# Side-chain substitutions in a nanobody against L-rhamnose mutarotase

The surface covered by the binder combines helices, β-strands and an aspartate-rich loop of L-rhamnose mutarotase from an unclassified Microbacterium. The binder is a nanobody (VHH) of 117 residues. All structures and binding outcomes described here are computational estimates, and none has been measured.

Target sequence, possibly one domain of the protein: MSTVVEGYRTRLRHGAAERYARTHARIPEHLHAALTRCGLVRWRIWVDGETVFHVIETRDGRERMVERMSALPQVDPAWDAAIAALVDDDPDGSAPLPLVWDSILG

Starting nanobody sequence: QVQLQESGGGLVQPGGSLRLSCAASGSIFRINTMGWYRQAPGKQRELVAAISIGGSTKYADSVKGRFTISRDNAKNTVYLQMNSLKPEDTAVYYCTAEWKSLVTRYWGQGTQVTVSS

Computed backbone of the complex, before any changes:
């Protein structure tokens, strides 16, 4: 069964990189469980200065995962607020990054 | 899915005012931030104003004191009051809504604002 892997970029507010990394050191178990139920397979995050790169693997696409998450009661309001306080308002943020090469598919 | 419908753009003389509206439908109120971006011909898209669900605001330096963003949660609507308009405010204005913790942003179709002397 193949999954869907998508890349994204976000930008942090000035000086937020350490707190962003610390916030992700322990993600709430109930949040992780909800994401998994909604289709998450693996979410990797890299931080370079104030630029954040996401590689998100889902069973059937990140958009479908978000739709399922949005249909639930709000899973973790404190988490949503904490991340929103760290992520900046970037005109090019949260858009999918183009895949330019895949060593398996070519 | 979130849908955003902008209105209120148009042609206005310098010094005039316009009020943009953006009505959101769908699963919008998991969304932490709504905002307005603009893009003039030949320029990169830039933030104009953003407002969090808690009411905190952010403005581009070029519009501070002239533009006001506000939010009516009962109507799922965000507004941009634009006063003292200048020719350099001419652009297509885009409403946005963002669920930052899930790396998700929705864009409106855009509404044209033209300020001509």
């Amino acid at each position: 069964m193949s999954t869907v892997v998508e890349g994204y970029r976000t930008r942090l507010r000035h000086g937020a990189a350490e707190r962003y990394a610390r916030t992700h050191a322990r993600i709430p178990e109930h949040l992780h469980a909800a994401l998994t139920r909604c289709g998450l397979v693996r979410w990797r995050i890299w931080v370079d200065g104030e630029t954040v790169f996401h590689v998100i693997e889902t069973r059937d696409g990140r958009e479908r995962m978000v739709e399922r998450m949005s249909a639930l009661p709000q899973v973790d309001p404190a988490w949503d607020a904490a991340i929103a306080a760290l992520v900046d308002d970037d005109p090019d943020g949260s858009a999918p990054l183009p895949l330019v090469w895949d060593s398996i598919l070519g | 899915q979130v849908q955003l419908q902008e209105s209120g753009g148009g042609l206005v003389q310098p010094g005039g005012s316009l009020r943009l509206s953006c009505a959101a439908s769908g699963s919008i109120f998991r969304i932490n931030t709504m905002g307005w971006y603009r893009q003039a011909p030949g320029k990169q898209r830039e933030l104009v104003a953003a407002i969090s669900i808690g009411g905190s605001t952010k403005y581009a330096d070029s519009v501070k004191g002239r533009f006001t963003i506000s939010r009516d949660n009962a109507k799922n609507t965000v507004y941009l009051q634009m006063n003292s308009l200048k020719p350099e405010d001419t652009a297509v204005y885009y409403c946005t809504a963002e669920w930052k913790s899930l790396v998700t942003r929705y864009w409106g179709q855009g509404t044209q604002v033209t300020v001509s002397s």

Numbering runs sequentially along each chain rather than following an antibody scheme. Target residues are marked as such, and all others belong to the nanobody. Each variant is built on and compared with the incumbent, the best design so far.

## 1. N32→R, T33→V, L102→N

In CDR1, N32 rests against target A84 and T33 grazes target D89. In CDR3, L102 lies against target W43, V66 and M69, and its backbone hydrogen-bonds to target R62. Following these substitutions, the nanobody is predicted to bind much more weakly.

No reliable complex emerges, so new contacts cannot be assigned. A polar amide in place of leucine plausibly suits the hydrophobic patch poorly, although the CDR1 changes may also contribute.

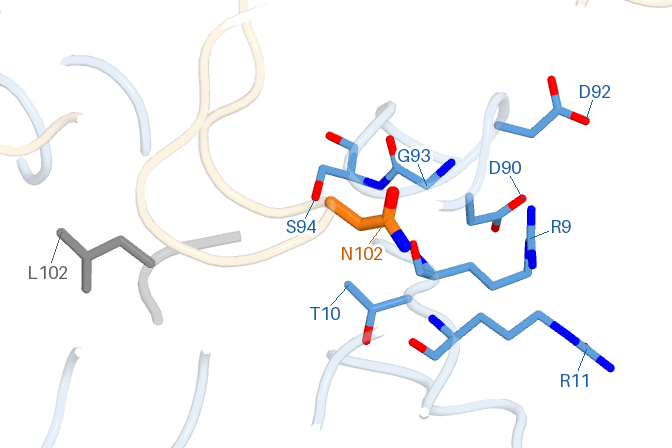
L102→N, with the variant overlaid on the earlier pose near target T10, D90 and S94, showing the old side chain in gray, the new in orange and target residues in blue. Throughout, dashed lines are the polar contacts of just the one model drawn; the text counts only contacts that most of the models share.

## 2. E98→D, V103→P, R105→E

These positions all lie in CDR3. E98 hydrogen-bonds to target S94 near the like-charged target D89, and R105 bonds to the backbone of target D90. V103 nestles among target Y8, T10, W43, H54 and S94, with a backbone hydrogen bond to target R62. The substitutions make predicted binding far weaker.

The binding mode is unresolved. Proline restricts the backbone and glutamate brings negative charge toward an acidic loop, either of which could be responsible.

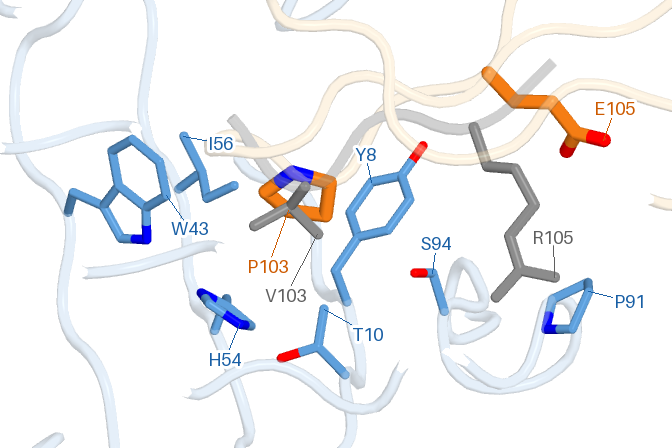
V103→P and R105→E, with target Y8, T10, W43, H54, P91 and S94.

## 3. I31→L

I31, in CDR1, has no persistent contact with the target. With leucine here, computed binding improves over the incumbent, and the substitution is carried forward.

L31 leans against target Q74. Leucine branches farther from the backbone than isoleucine, which may help it reach the glutamine in this setting.

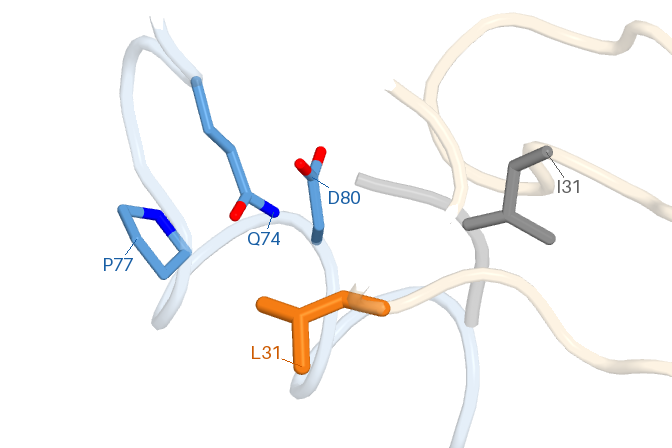
I31→L, with the old binder overlaid on the new pose beside target Q74, P77 and D80.

## 4. R30→Y, L102→S, R105→H

R30, in CDR1, now only brushes target P73 and Q74. L102 occupies the patch formed by target W43, V66 and M69, and R105 hydrogen-bonds to the backbone of target D90 and P91. The variant is predicted to be a far looser binder than the incumbent.

It cannot be placed on the target with confidence. Serine offers little hydrophobic surface, and histidine lacks the reach and steady charge of arginine, but their effects cannot be separated from each other or from R30→Y.

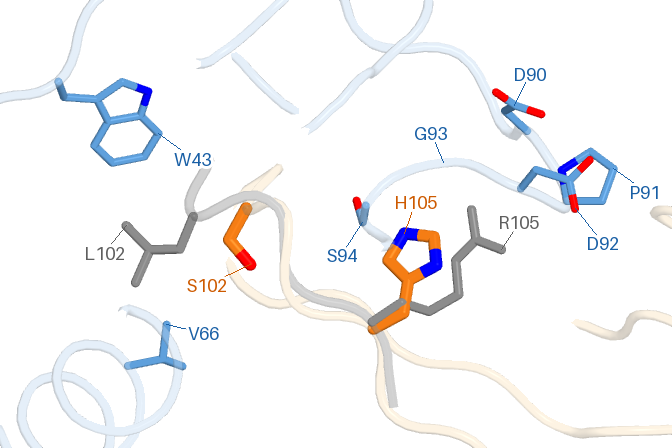
L102→S and R105→H, with the variant overlaid on the earlier pose near target W43, V66, D90 and P91.

## 5. T57→P

T57 lies in CDR2 and makes no lasting target contact. If it becomes proline, predicted binding is comparable, and the incumbent stands.

P57 also stays clear of the target. The neighboring K58 gains a salt bridge with target D89, without evident benefit.

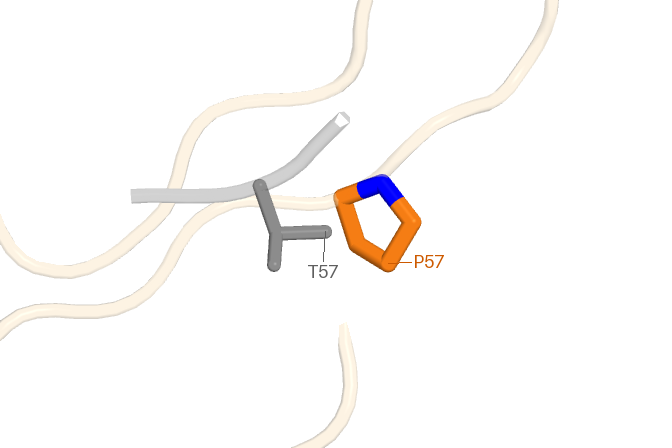
T57→P, with no target residue near enough to be drawn.

## 6. K58→Y, W99→I, S101→R

K58 forms a salt bridge with target D88. In CDR3, W99 covers target V66, M69 and S70, S101 touches target I83, and both hydrogen-bond to target D80. Following these substitutions, the modelled binding is much weaker.

No dependable pose is obtained. The variant removes a charge pair, shrinks a broad aromatic side chain and puts a long one where serine sat, so several causes are possible.

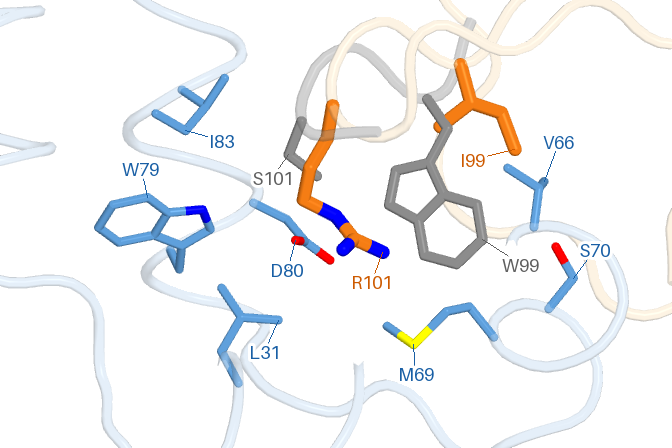
S101→R and W99→I, with target V66, M69, S70, W79, D80 and I83.

## 7. L31→K, T33→V, S101→I

L31 contacts target Q74, T33 skims target A84 and D89, and S101 sits against target I83 while bonding to target D80. The substitutions make computed binding far weaker.

The placement of the nanobody is uncertain. Branched isoleucine may crowd the helix carrying target D80 and I83, though neither CDR1 substitution can be excluded.

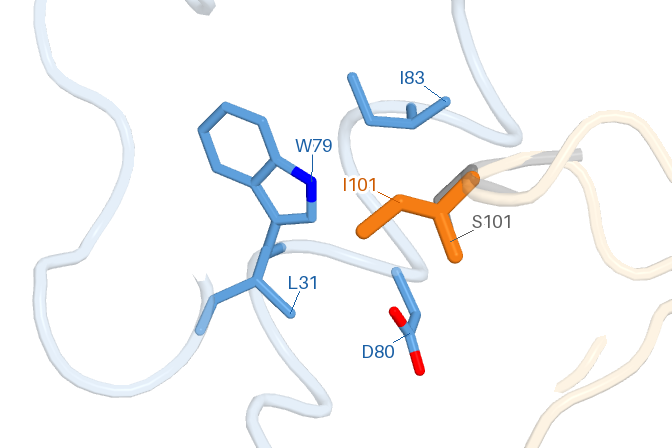
S101→I, with target L31, W79, D80 and I83.

## 8. N32→S

In the incumbent, N32 no longer keeps a steady contact with the target. With serine here, predicted binding improves, and this variant becomes the incumbent, carrying L31 and S32.

S32 has no steady contact either, so the contacts do not explain the gain. An effect on CDR1 conformation is possible.

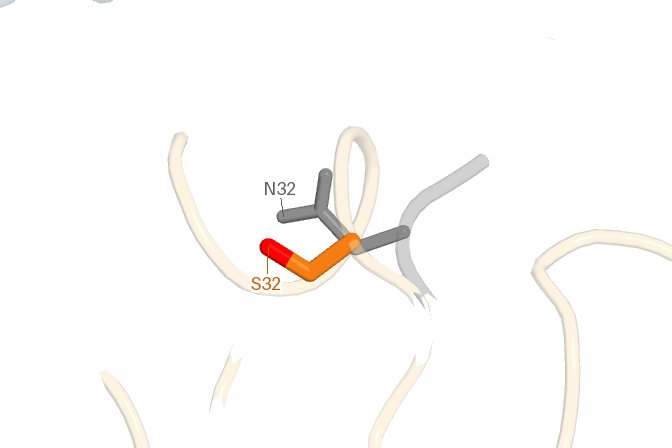
N32→S, with no target residue close enough to appear.

## 9. T33→F

T33 lies at the very edge of contact with target A84 and D89. The phenylalanine variant is expected to bind far more loosely than the incumbent.

F33 presses against target A84, and K58 gains a salt bridge with target D89. However, A50 in CDR2 loses its contact with target D89, W99 its hydrogen bond to target D80, and R105 its bond to the backbone of target G93. The ring is probably too bulky for this space and disturbs the seating of other residues.

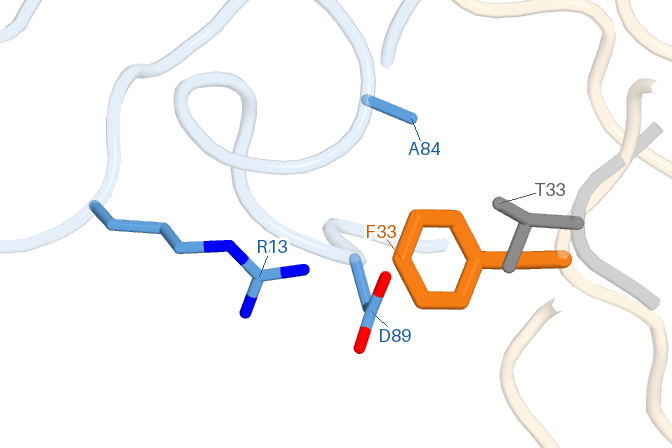
T33→F, with target R13, A84 and D89.

## 10. T33→D, S56→D, T104→V

T33 lightly touches target A84 and D89, while S56 in CDR2 has no stable contact. T104 in CDR3 hydrogen-bonds to target R62 and rests against target V66. If all these substitutions are made, computed binding is comparable, so none is retained.

D33 sits near the like-charged target D89, and D56 remains out of contact. V104 lies against target R62 and V66, but hydrogen bonds to target R62 disappear from both this position and the L102 backbone. Framework Y37 gains a bond to the backbone of target D90, and E98 settles against target S94. These gains and losses may offset one another.

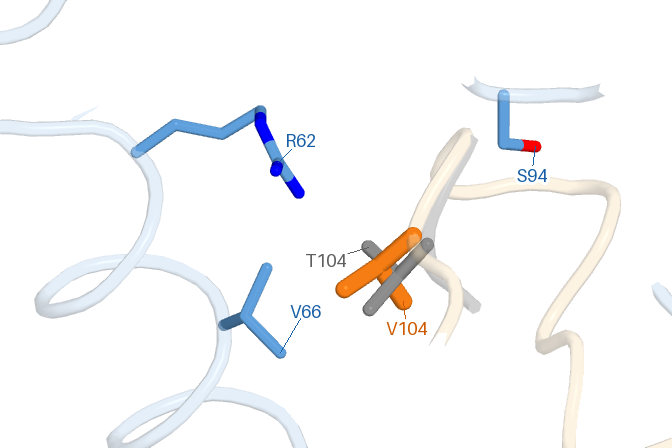
T104→V, with target R62, V66 and S94.

## 11. T33→D, E98→D, T104→V

The same substitutions at T33, beside target A84 and D89, and T104, beside target R62 and V66, are now combined with shortening E98, which bonds to target S94. Following these changes, the nanobody is predicted to bind about as strongly as before, and the incumbent remains.

Both new aspartates lie near target D89, and D98 lacks the bond to target S94. V104 again contacts target R62 and V66 as the L102 backbone bond is lost, and R105 releases the backbone of target G93. These polar contacts appear dispensable in this combination. The tolerance of D98 also suggests that the loss in variant 2 owes more to V103→P or R105→E.

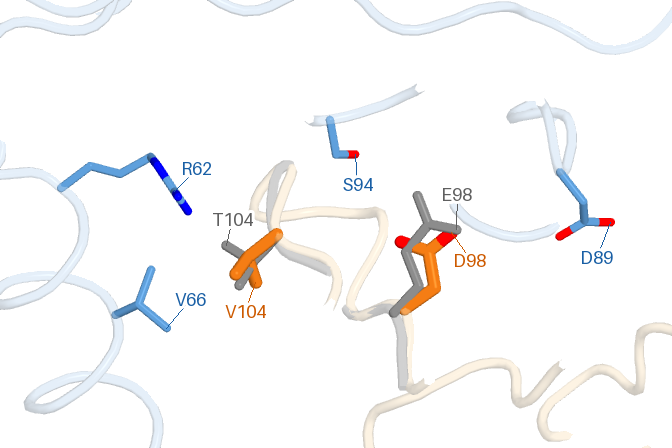
T104→V and E98→D, with target R62, V66, D89 and S94.

## 12. L31→I, S52→T, I53→V

L31 touches target S70 and Q74, whereas S52 and I53 in CDR2 have no sustained contact. The substitutions make predicted binding stronger, and all are carried forward alongside S32.

The restored I31 contacts target Q74. T52 and V53 stay out of contact, and S101 loses some packing against target D80 while keeping its hydrogen bond. The contacts offer no clear explanation, and no single substitution can be credited. The advantage of leucine in variant 3 may depend on the surrounding sequence.

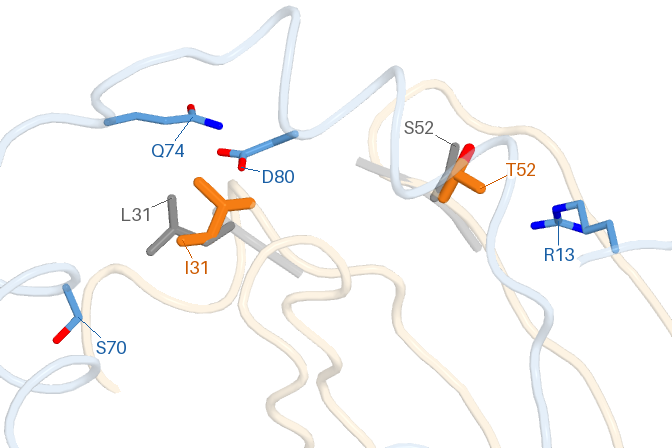
L31→I and S52→T, with target R13, S70, Q74 and D80.

## 13. S101→A

S101 hydrogen-bonds to target D80 and touches target I83. With alanine here, modelled binding holds steady versus the incumbent, which keeps its serine.

A101 fits against target D80 and I83 without the hydrogen bond. Small size therefore seems to matter more than the hydroxyl group.

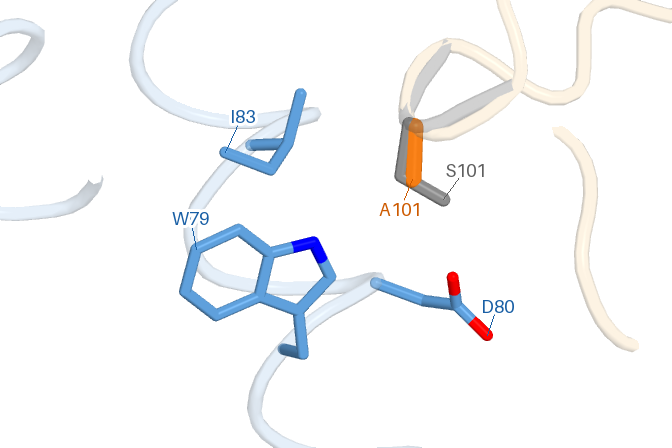
S101→A, with target W79, D80 and I83.

## 14. T33→S, S101→L, L102→M

T33 grazes target A84 and D89, S101 meets target D80 and I83, and L102 lies against target W43, V66 and M69. The variant is predicted to be a looser binder than the incumbent and is set aside.

S33 brushes only target A84. L101 reaches target L31, W79 and D80, giving up the hydrogen bond and the contact with target I83. M102 keeps target V66, M69 and the backbone bond to target R62, but exchanges target W43 for target L35 and M65. R105 gains contact with target P91. The longer side chains may fit less well despite finding new partners, though no substitution is tested alone.

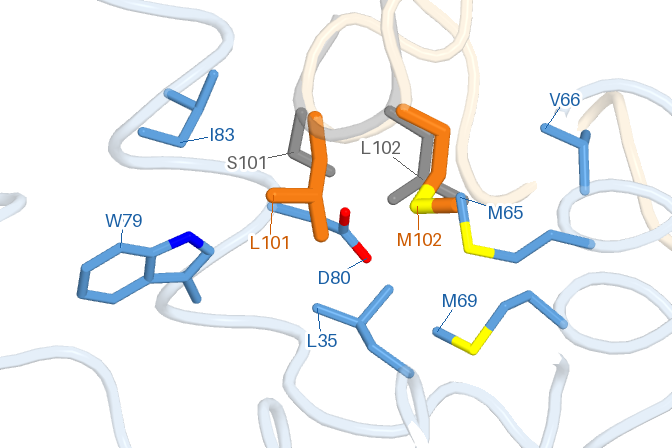
L102→M and S101→L, with target L35, M65, V66, M69, W79 and D80.

## 15. R30→L, S101→P, T104→R

R30 now has no consistent contact. S101 sits by target D80 and I83, and T104 bonds to target R62 beside target V66. If these substitutions are made, binding is expected to be far poorer.

The prediction yields no trustworthy pose. Proline could distort CDR3, and arginine at 104 would place bulk and positive charge beside target R62, but the cause is not isolated.

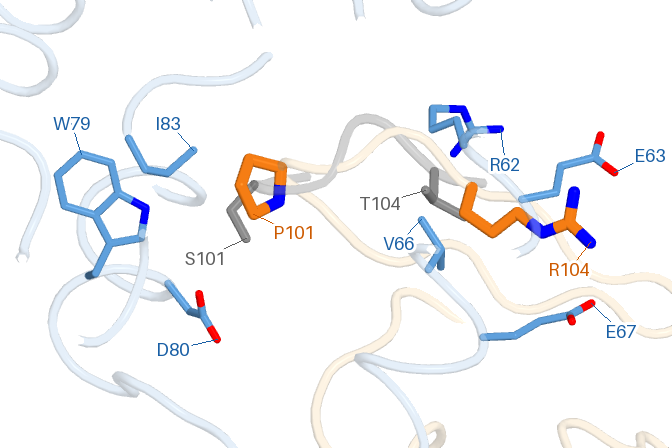
T104→R and S101→P, with target R62, E63, V66, D80 and I83.

## 16. W99→N

W99 spreads over target V66, M69 and S70 and hydrogen-bonds to target D80. Following its replacement with asparagine, the nanobody is predicted to bind much more weakly.

N99 keeps a hydrogen bond to target D80 but loses the packing against the helix, and the pose shifts. K100 gains a bond to the backbone of target D88, while A50, K58 and E98 lose their links to target D89, D88 and S94, respectively. The indole ring probably holds the nanobody in position in a way the hydrogen bond alone cannot.

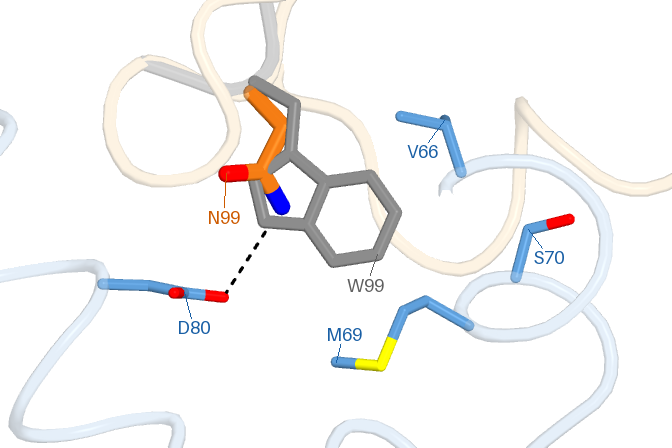
W99→N, with target V66, M69, S70 and D80.

## The best design and what the target favors

Variant 12 is the best design overall, with a confidently modelled interface and far better predicted binding than the start. It differs from the start by N32→S, S52→T and I53→V, none of which makes a steady target contact.

Final nanobody sequence: QVQLQESGGGLVQPGGSLRLSCAASGSIFRISTMGWYRQAPGKQRELVAAITVGGSTKYADSVKGRFTISRDNAKNTVYLQMNSLKPEDTAVYYCTAEWKSLVTRYWGQGTQVTVSS

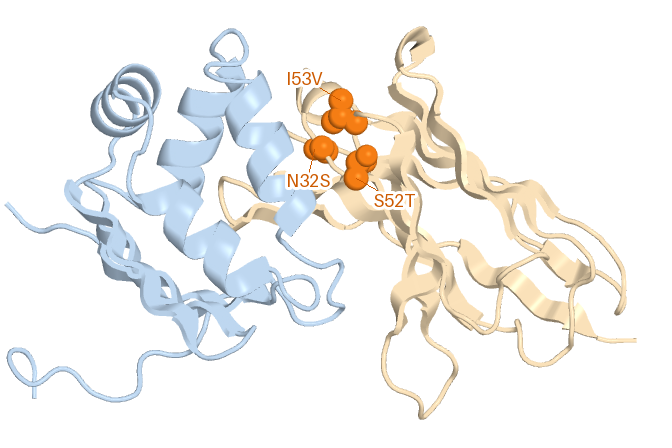
The final complex, with the target in pale blue, the binder in pale orange and side chains that differ from the start as orange spheres.

The predictions favor an interface carried by CDR3, with a large aromatic residue at 99 over target V66, M69 and S70. They also favor keeping leucine at 102 against target W43, V66 and M69, and valine at 103 among target Y8, T10, W43 and H54, although these positions change only in combinations. Position 101 suits serine or alanine, and 104 accepts threonine or, in the combinations tried, valine.

The acidic target loop is met by basic side chains: K58 pairs with target D88, K100 with target D89, and R105 bonds to the loop backbone. Y37, L47 and A50 add packing against this loop. At the rim, an aliphatic residue at 31 meets target Q74, and S27 bonds to the backbone of target S70.

The predictions argue most directly against a bulky ring at 33 and a small polar residue at 99. Less directly, they discourage polar residues at 102, large residues at 101, proline at 101 or 103, arginine at 104 and an acid at 105. They favor preserving the CDR3 contacts while trying modest substitutions in CDR1 and CDR2.